Scientist: The target is an antitoxin VbhA domain-containing protein from Corynebacterium, possibly just one domain of it. Its sequence is: MKLKVRRFTNAELRARQRDLRAKLTESLGVALPSDDVLKELAWSGGFTYEQRDIYDELRRVESLLGER

The starting antibody Fv, numbered sequentially along each chain, is: VH: QITLKESGPTLVKPTQTLTLTCTFSGFSPSSEYSLVSWIRQPPGKALEWLASILGEVIKAYNPSLKSRLTVTKDTSKNQVVLTMTNMDPVDTATYYCARVERRSFAYWGQGTLVTVSS VL: DIQMTQSPSSLSTSVGDRVTITCRASQDIDKYLAWYQQKPGKAPKLLIYDATSLQSGVASRFSGSGSGTDFTFTISSLQPEDVATYFCQQNLIVGKTFGQGTKLEIK

Backbone model:
Amino acid sequence: MKLKVRRFTNAELRARQRDLRAKLTESLGVALPSDDVLKELAWSGGFTYEQRDIYDELRRVESLLGER
Amino acid sequence: QITLKESGPTLVKPTQTLTLTCTFSGFSPSSEYSLVSWIRQPPGKALEWLASILGEVIKAYNPSLKSRLTVTKDTSKNQVVLTMTNMDPVDTATYYCARVERRSFAYWGQGTLVTVSS
Amino acid sequence: DIQMTQSPSSLSTSVGDRVTITCRASQDIDKYLAWYQQKPGKAPKLLIYDATSLQSGVASRFSGSGSGTDFTFTISSLQPEDVATYFCQQNLIVGKTFGQGTKLEIK
């Protein structure tokens, strides 16, 4: 018997995306910047631990949505 | 050919506010997106990160000094400014500005020694 | 906060010798570690980024290795101009932390 891997719907992924974007905005203390600025923060080591964890999960969710 | 240079007073009295300016020049494909940091080194001691700025609004501060620090960037003048309030003799150090490339500080100013004494 | 611990704190050796300096991070920083050289009265100079990558214009006798928490910096054959203090720095998060430095001298 083969166990199925849990699947997320696009609606579930978009809800997670909104939540993660809101958490990242709150942690940064400013309006969520553009994707290019977020990538530069990641590239330059400019995030705190908390912000990096949120950003990495956001990138995974957006990859699954085909947006990134 | 990116260069950075710190400028400001070399002697301040206790309780005064220190203002340092980092002026940068040369090629910068996106100076708006370059992380610039202030770092200090007390004589004979390790380097200590103070503050960082990306663009004009994304800022981060050393938590132990946050109440005393403000960093701003004027992109039109190619300047990053550090303000540090309530200076004390323990704040005597060489102050550097530095710019990240490939996740590391590839560009440093020459540093400016700031002495805090009466 | 991520603590960086360097060893040794000082080292005296001869021209031509192999030099090894170690750096330990208090938590996993993947490959996000840099090595710097600093001569008296001068700003730090970046030698190695991403633990193993040689910065442009840096002599090939300098190298770095490691990942995670344990990192090593090596000078394959010490030259007179290599007298300096060397330190590591974590680049994982914005709260940049630096090793306390290793002062390298020639006997």

Where is the site?

Colleague: It centres on the target loop G45 to T48, flanked by helical residues including V37, E40, L41, S44, Y49 and R52. Every structure and outcome here comes from a computed prediction of the interface, not a laboratory measurement.

Scientist: With the start as the running best, what does light-chain V94I do?

Colleague: V94, in CDR-L3, makes backbone-to-backbone hydrogen bonds with target G45 and F47 and lies against G46, F47 and T48. Isoleucine brings a predicted loss. No reliable complex emerges, so I can only infer that extra bulk fits this loop poorly.

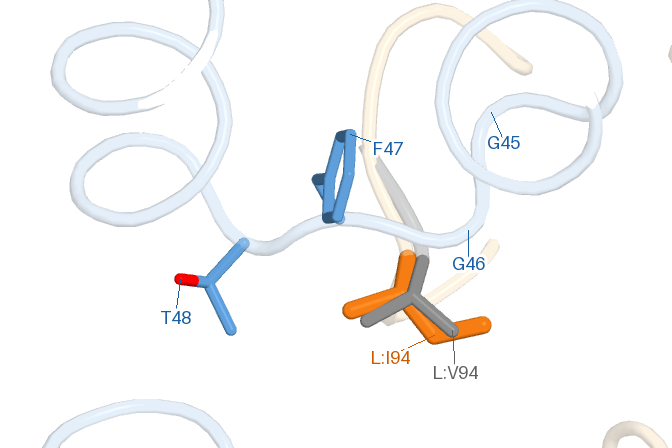
Light-chain V94I, with the old side chain gray, the new one orange and target G45 to T48 blue. Each close-up shows one of several predicted models, with close polar atoms joined by dashes; the text counts only contacts that most of the models share.

Scientist: And light-chain V94T, against the same loop?

Colleague: Computed binding goes down, and the antibody's placement is uncertain. Threonine has nearly valine's shape but swaps a methyl for a hydroxyl, which may be costly to bury.

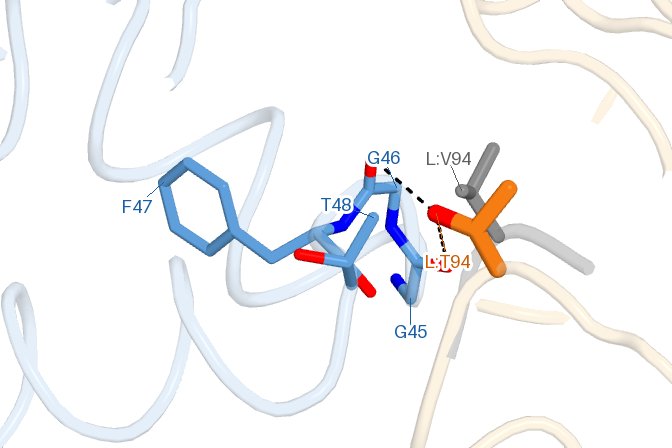
Light-chain V94T beside target G45 to T48.

Scientist: What about light-chain K96Q?

Colleague: This CDR-L3 lysine hydrogen-bonds to the target backbone at S44 and G45. The variant is predicted to bind more weakly. Its contacts are unresolved, but shorter, neutral glutamine may serve those backbone carbonyls less well.

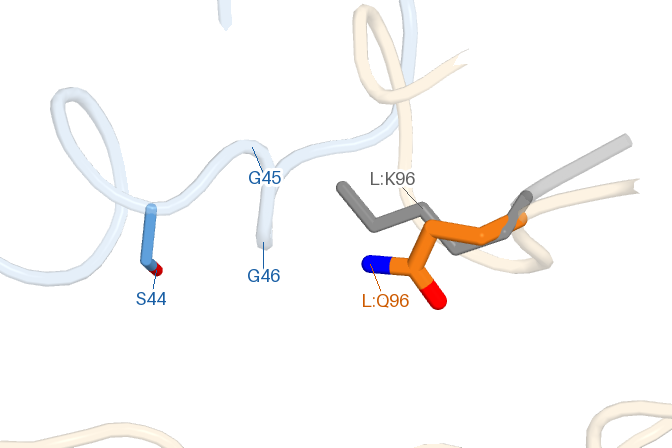
Light-chain K96Q near target S44, G45 and G46.

Scientist: How does heavy-chain L35H fare?

Colleague: L35, in CDR-H1, rests against target S44. With histidine, predicted affinity is lower. There is no dependable structure to inspect, though a rigid, polar ring may not suit leucine's space.

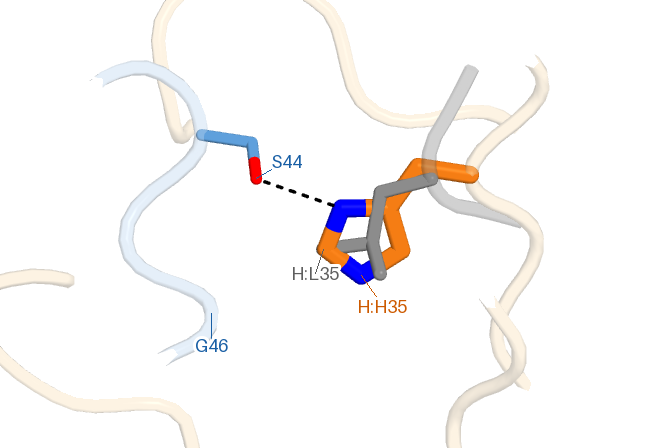
Heavy-chain L35H with target S44 and G46.

Scientist: And heavy-chain L54D?

Colleague: L54, in CDR-H2, touches target E40 and L41. The predicted effect is negative, with no settled binding mode. Aspartate would plausibly repel E40 and give L41 little nonpolar surface.

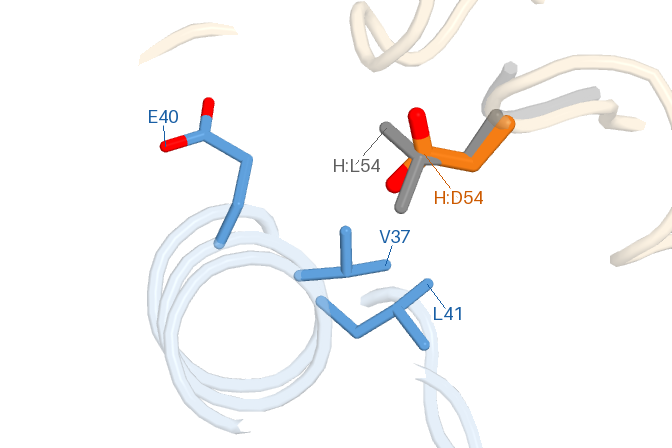
Heavy-chain L54D beside target V37, E40 and L41.

Scientist: What if light-chain N91D and V94A come together?

Colleague: N91 only grazes target G45, while V94 holds the central loop. The pair gives a predicted loss and cannot be placed reliably. Reduced packing or a poorly accommodated charge could be responsible, but neither mutation is isolated.

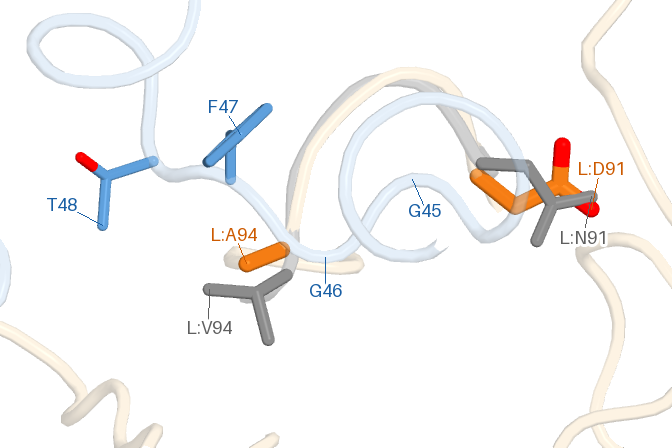
Light-chain N91D and V94A near target G45 to T48.

Scientist: What happens with light-chain I93T?

Colleague: I93, in CDR-L3, lies against target T48 and Y49. Computed binding goes down. The new geometry is uncertain, but smaller, more polar threonine probably covers the tyrosine less well.

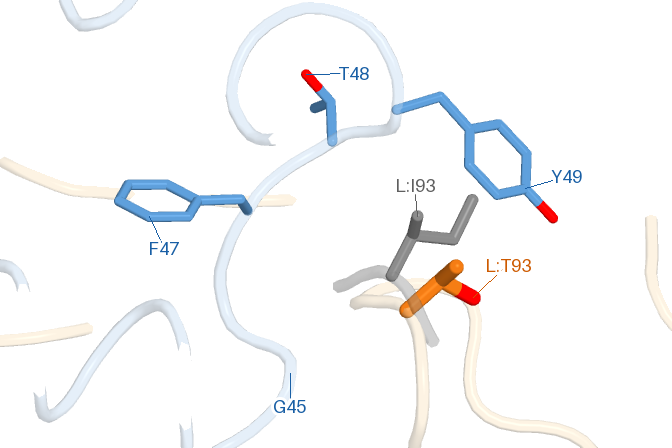
Light-chain I93T with target G45, F47, T48 and Y49.

Scientist: And heavy-chain L35Q with V100S?

Colleague: Both L35 and V100, in CDR-H3, touch target S44. This variant is predicted to bind more weakly and yields no trustworthy arrangement. Making both positions polar may loosen the packing there, though their shares cannot be separated.

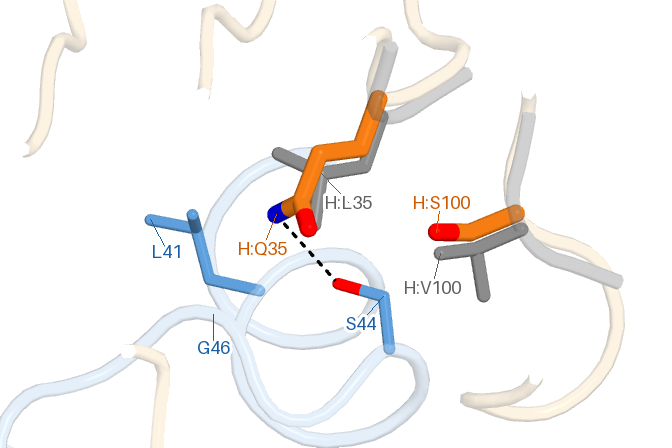
Heavy-chain L35Q and V100S near target L41, S44 and G46.

Scientist: What does heavy-chain L54F do?

Colleague: Replacing the leucine against target E40 and L41 gives a large predicted gain, making this the running best. Phenylalanine keeps both contacts and reaches target V37. Heavy-chain I58 also picks up target P33, while light-chain K96 loses its hydrogen bond to S44. A larger nonpolar side chain probably fits this helix face better.

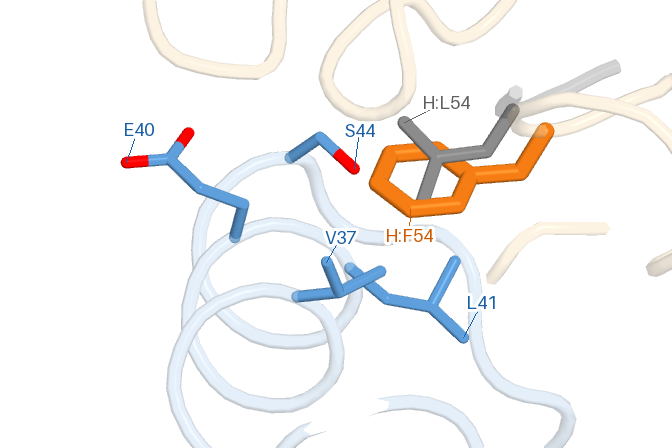
Heavy-chain L54F beside target V37, E40, L41 and S44.

Scientist: How about heavy-chain Y33F?

Colleague: In the running best, this CDR-H1 tyrosine touches target V37 and E40. Predicted affinity is about the same, so tyrosine stays. Phenylalanine keeps only the V37 contact, suggesting that the hydroxyl adds little.

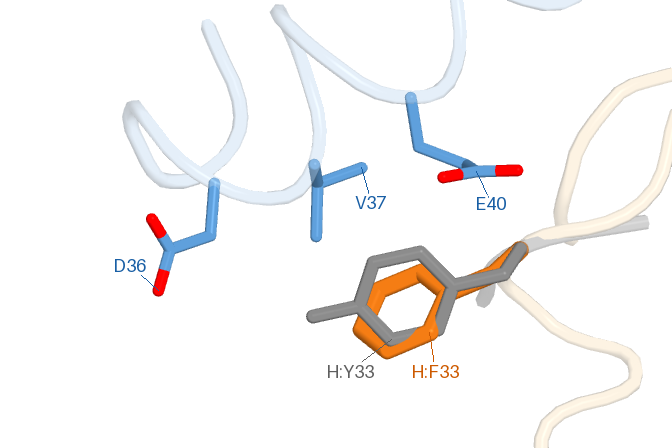
Heavy-chain Y33F with target D36, V37 and E40.

Scientist: And light-chain D30E with G95Q?

Colleague: Neither D30, in CDR-L1, nor G95, in CDR-L3, contacts the target consistently. Computed binding goes up, and both mutations join the running best. E30 forms a salt bridge with target R52, and Q95 brushes target T48. Glutamate's extra methylene plausibly brings the charge within reach, but neither mutation can be credited alone.

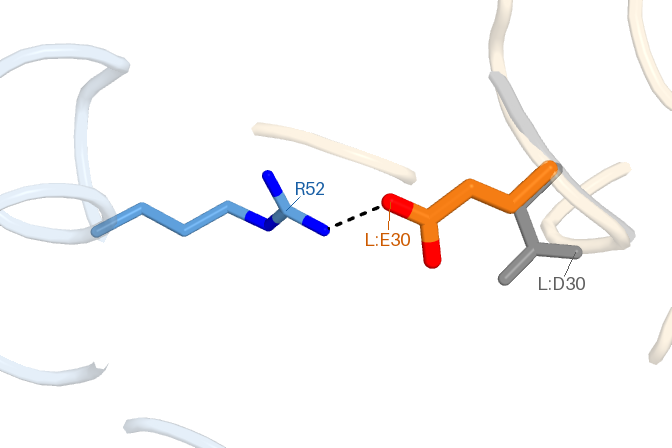
Light-chain D30E beside target R52.

Scientist: What about heavy-chain I58G with light-chain L92V?

Colleague: I58, in CDR-H2, touches target P33 and L41, while L92, in CDR-L3, meets target Y49 and R52. The predicted loss is large. G58 makes no lasting contact, and V92 retains only Y49. Heavy-chain V57 now touches target P33, but heavy-chain V100 leaves S44. Trimming nonpolar packing on both sides of the site is the likely cause, with each side's share unknown.

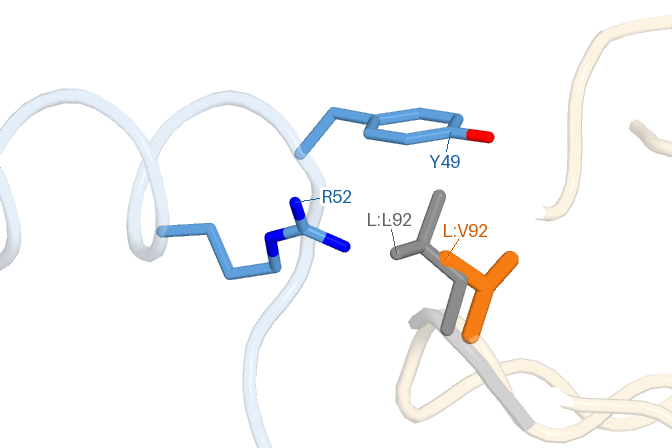
Light-chain L92V with target Y49 and R52.

Scientist: How does light-chain K96R compare?

Colleague: Lysine at this stage hydrogen-bonds only to the backbone of target G45. The variant is predicted to bind more tightly and becomes the running best. Arginine bonds to the backbones of both S44 and G45, probably because its broad guanidinium group can span them. A close approach of like charges, heavy-chain R103 and target R52, also disappears.

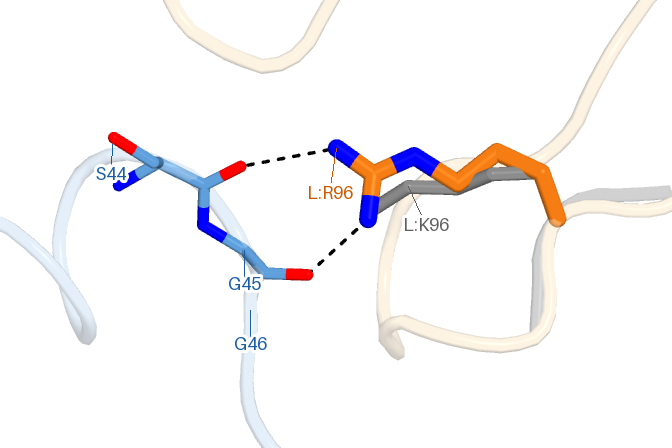
Light-chain K96R near target S44, G45 and G46.

Scientist: And light-chain Q27W?

Colleague: Q27, in CDR-L1, hydrogen-bonds with target Y49 and lies against it. Computed binding hardly moves, so glutamine stays. Tryptophan makes the same kinds of contact, and its extra surface apparently adds little.

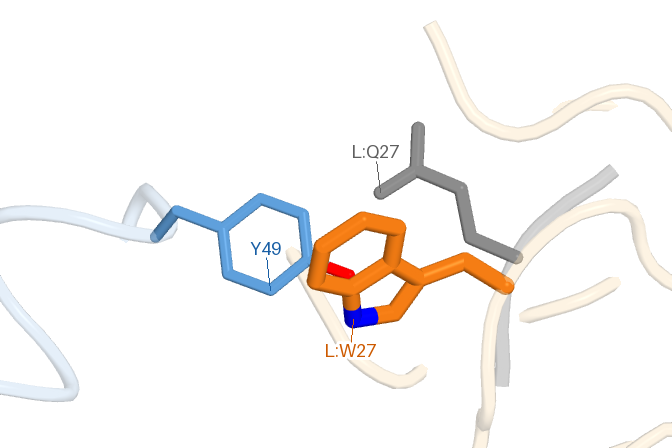
Light-chain Q27W beside target Y49.

Scientist: What comes of heavy-chain V57N?

Colleague: V57, in CDR-H2, touches target V30. The predicted effect is neutral, and valine is kept. Asparagine touches V30 too, so this contact seems to tolerate a polar side chain.

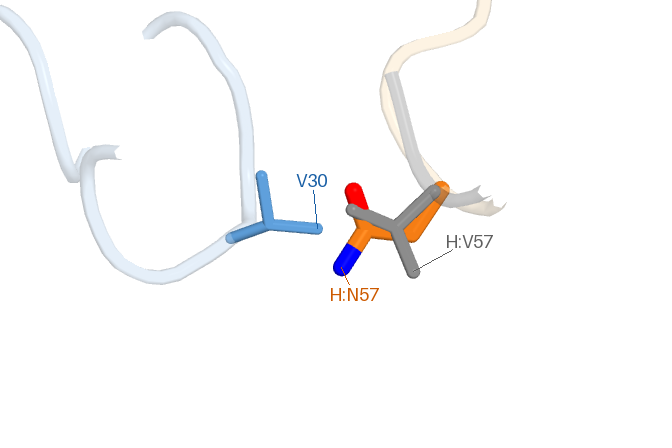
Heavy-chain V57N beside target V30.

Scientist: And heavy-chain F54M?

Colleague: F54 covers target V37, E40 and L41. Predicted affinity is essentially unchanged, and phenylalanine remains. Methionine touches only E40 and L41, as leucine did, so reaching V37 cannot by itself explain phenylalanine's advantage over leucine. Both longer nonpolar side chains may simply fill the space better.

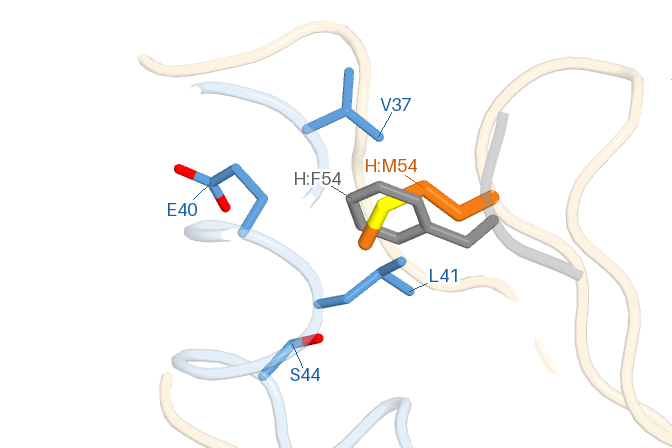
Heavy-chain F54M with target V37, E40, L41 and S44.

Scientist: What does light-chain R96D do?

Colleague: R96 hydrogen-bonds to the target backbone at S44 and G45. The predicted effect is negative. Aspartate has no stable target contact, presumably because it is short and cannot donate hydrogen bonds to carbonyls.

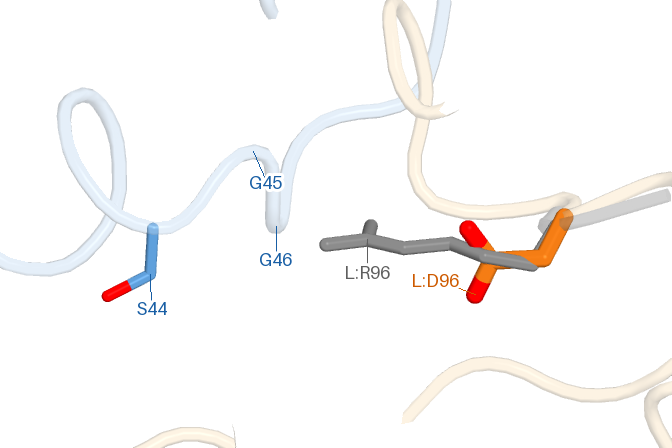
Light-chain R96D near target S44, G45 and G46.

Scientist: How about light-chain V94M?

Colleague: Valine still pairs its backbone with target G45 and F47 and nestles against G46, F47 and T48. With methionine, predicted affinity is lower. The backbone bonds survive, but the T48 contact goes, and heavy-chain R103 comes close to the like-charged target R52. Compact valine seems to match this loop better than a long, flexible chain.

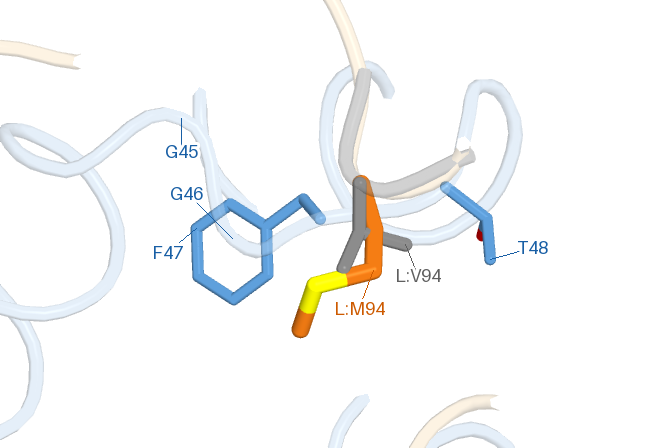
Light-chain V94M beside target G45 to T48.

Scientist: Which design is best overall?

Colleague: The one carrying heavy-chain L54F and light-chain D30E, G95Q and K96R. It is predicted to bind far more tightly than the start, with a confidently modelled interface. Its sequence is: VH: QITLKESGPTLVKPTQTLTLTCTFSGFSPSSEYSLVSWIRQPPGKALEWLASIFGEVIKAYNPSLKSRLTVTKDTSKNQVVLTMTNMDPVDTATYYCARVERRSFAYWGQGTLVTVSS VL: DIQMTQSPSSLSTSVGDRVTITCRASQDIEKYLAWYQQKPGKAPKLLIYDATSLQSGVASRFSGSGSGTDFTFTISSLQPEDVATYFCQQNLIVQRTFGQGTKLEIK

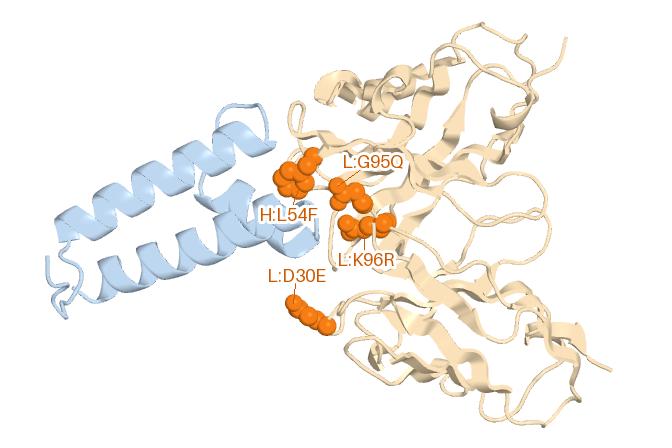
The final complex, with the target pale blue, the binder pale orange and side chains that differ from the start as orange spheres.

Scientist: So what does this target want from a binder?

Colleague: The predictions favor a CDR-L3 fitted closely to the target's central loop. That means valine at light-chain 94, pairing backbones with G45 and F47, and arginine at light-chain 96, donating hydrogen bonds to S44 and G45. On one flank, they favor phenylalanine or methionine at heavy-chain 54 against target E40 and L41, and on the other, isoleucine at light-chain 93 against Y49.

Paired mutations give less certain support to isoleucine at heavy-chain 58, leucine at light-chain 92, and glutamate at light-chain 30 facing target R52, together with light-chain Q95. Heavy-chain 33 and 57 and light-chain 27 each tolerate the one substitution tried.

The predictions argue against aspartate at heavy-chain 54 or light-chain 96, polar replacements for the nonpolar residues beside target S44 and the central loop, and trimming the flanking side chains. At light-chain 94, even small departures from valine lower computed binding.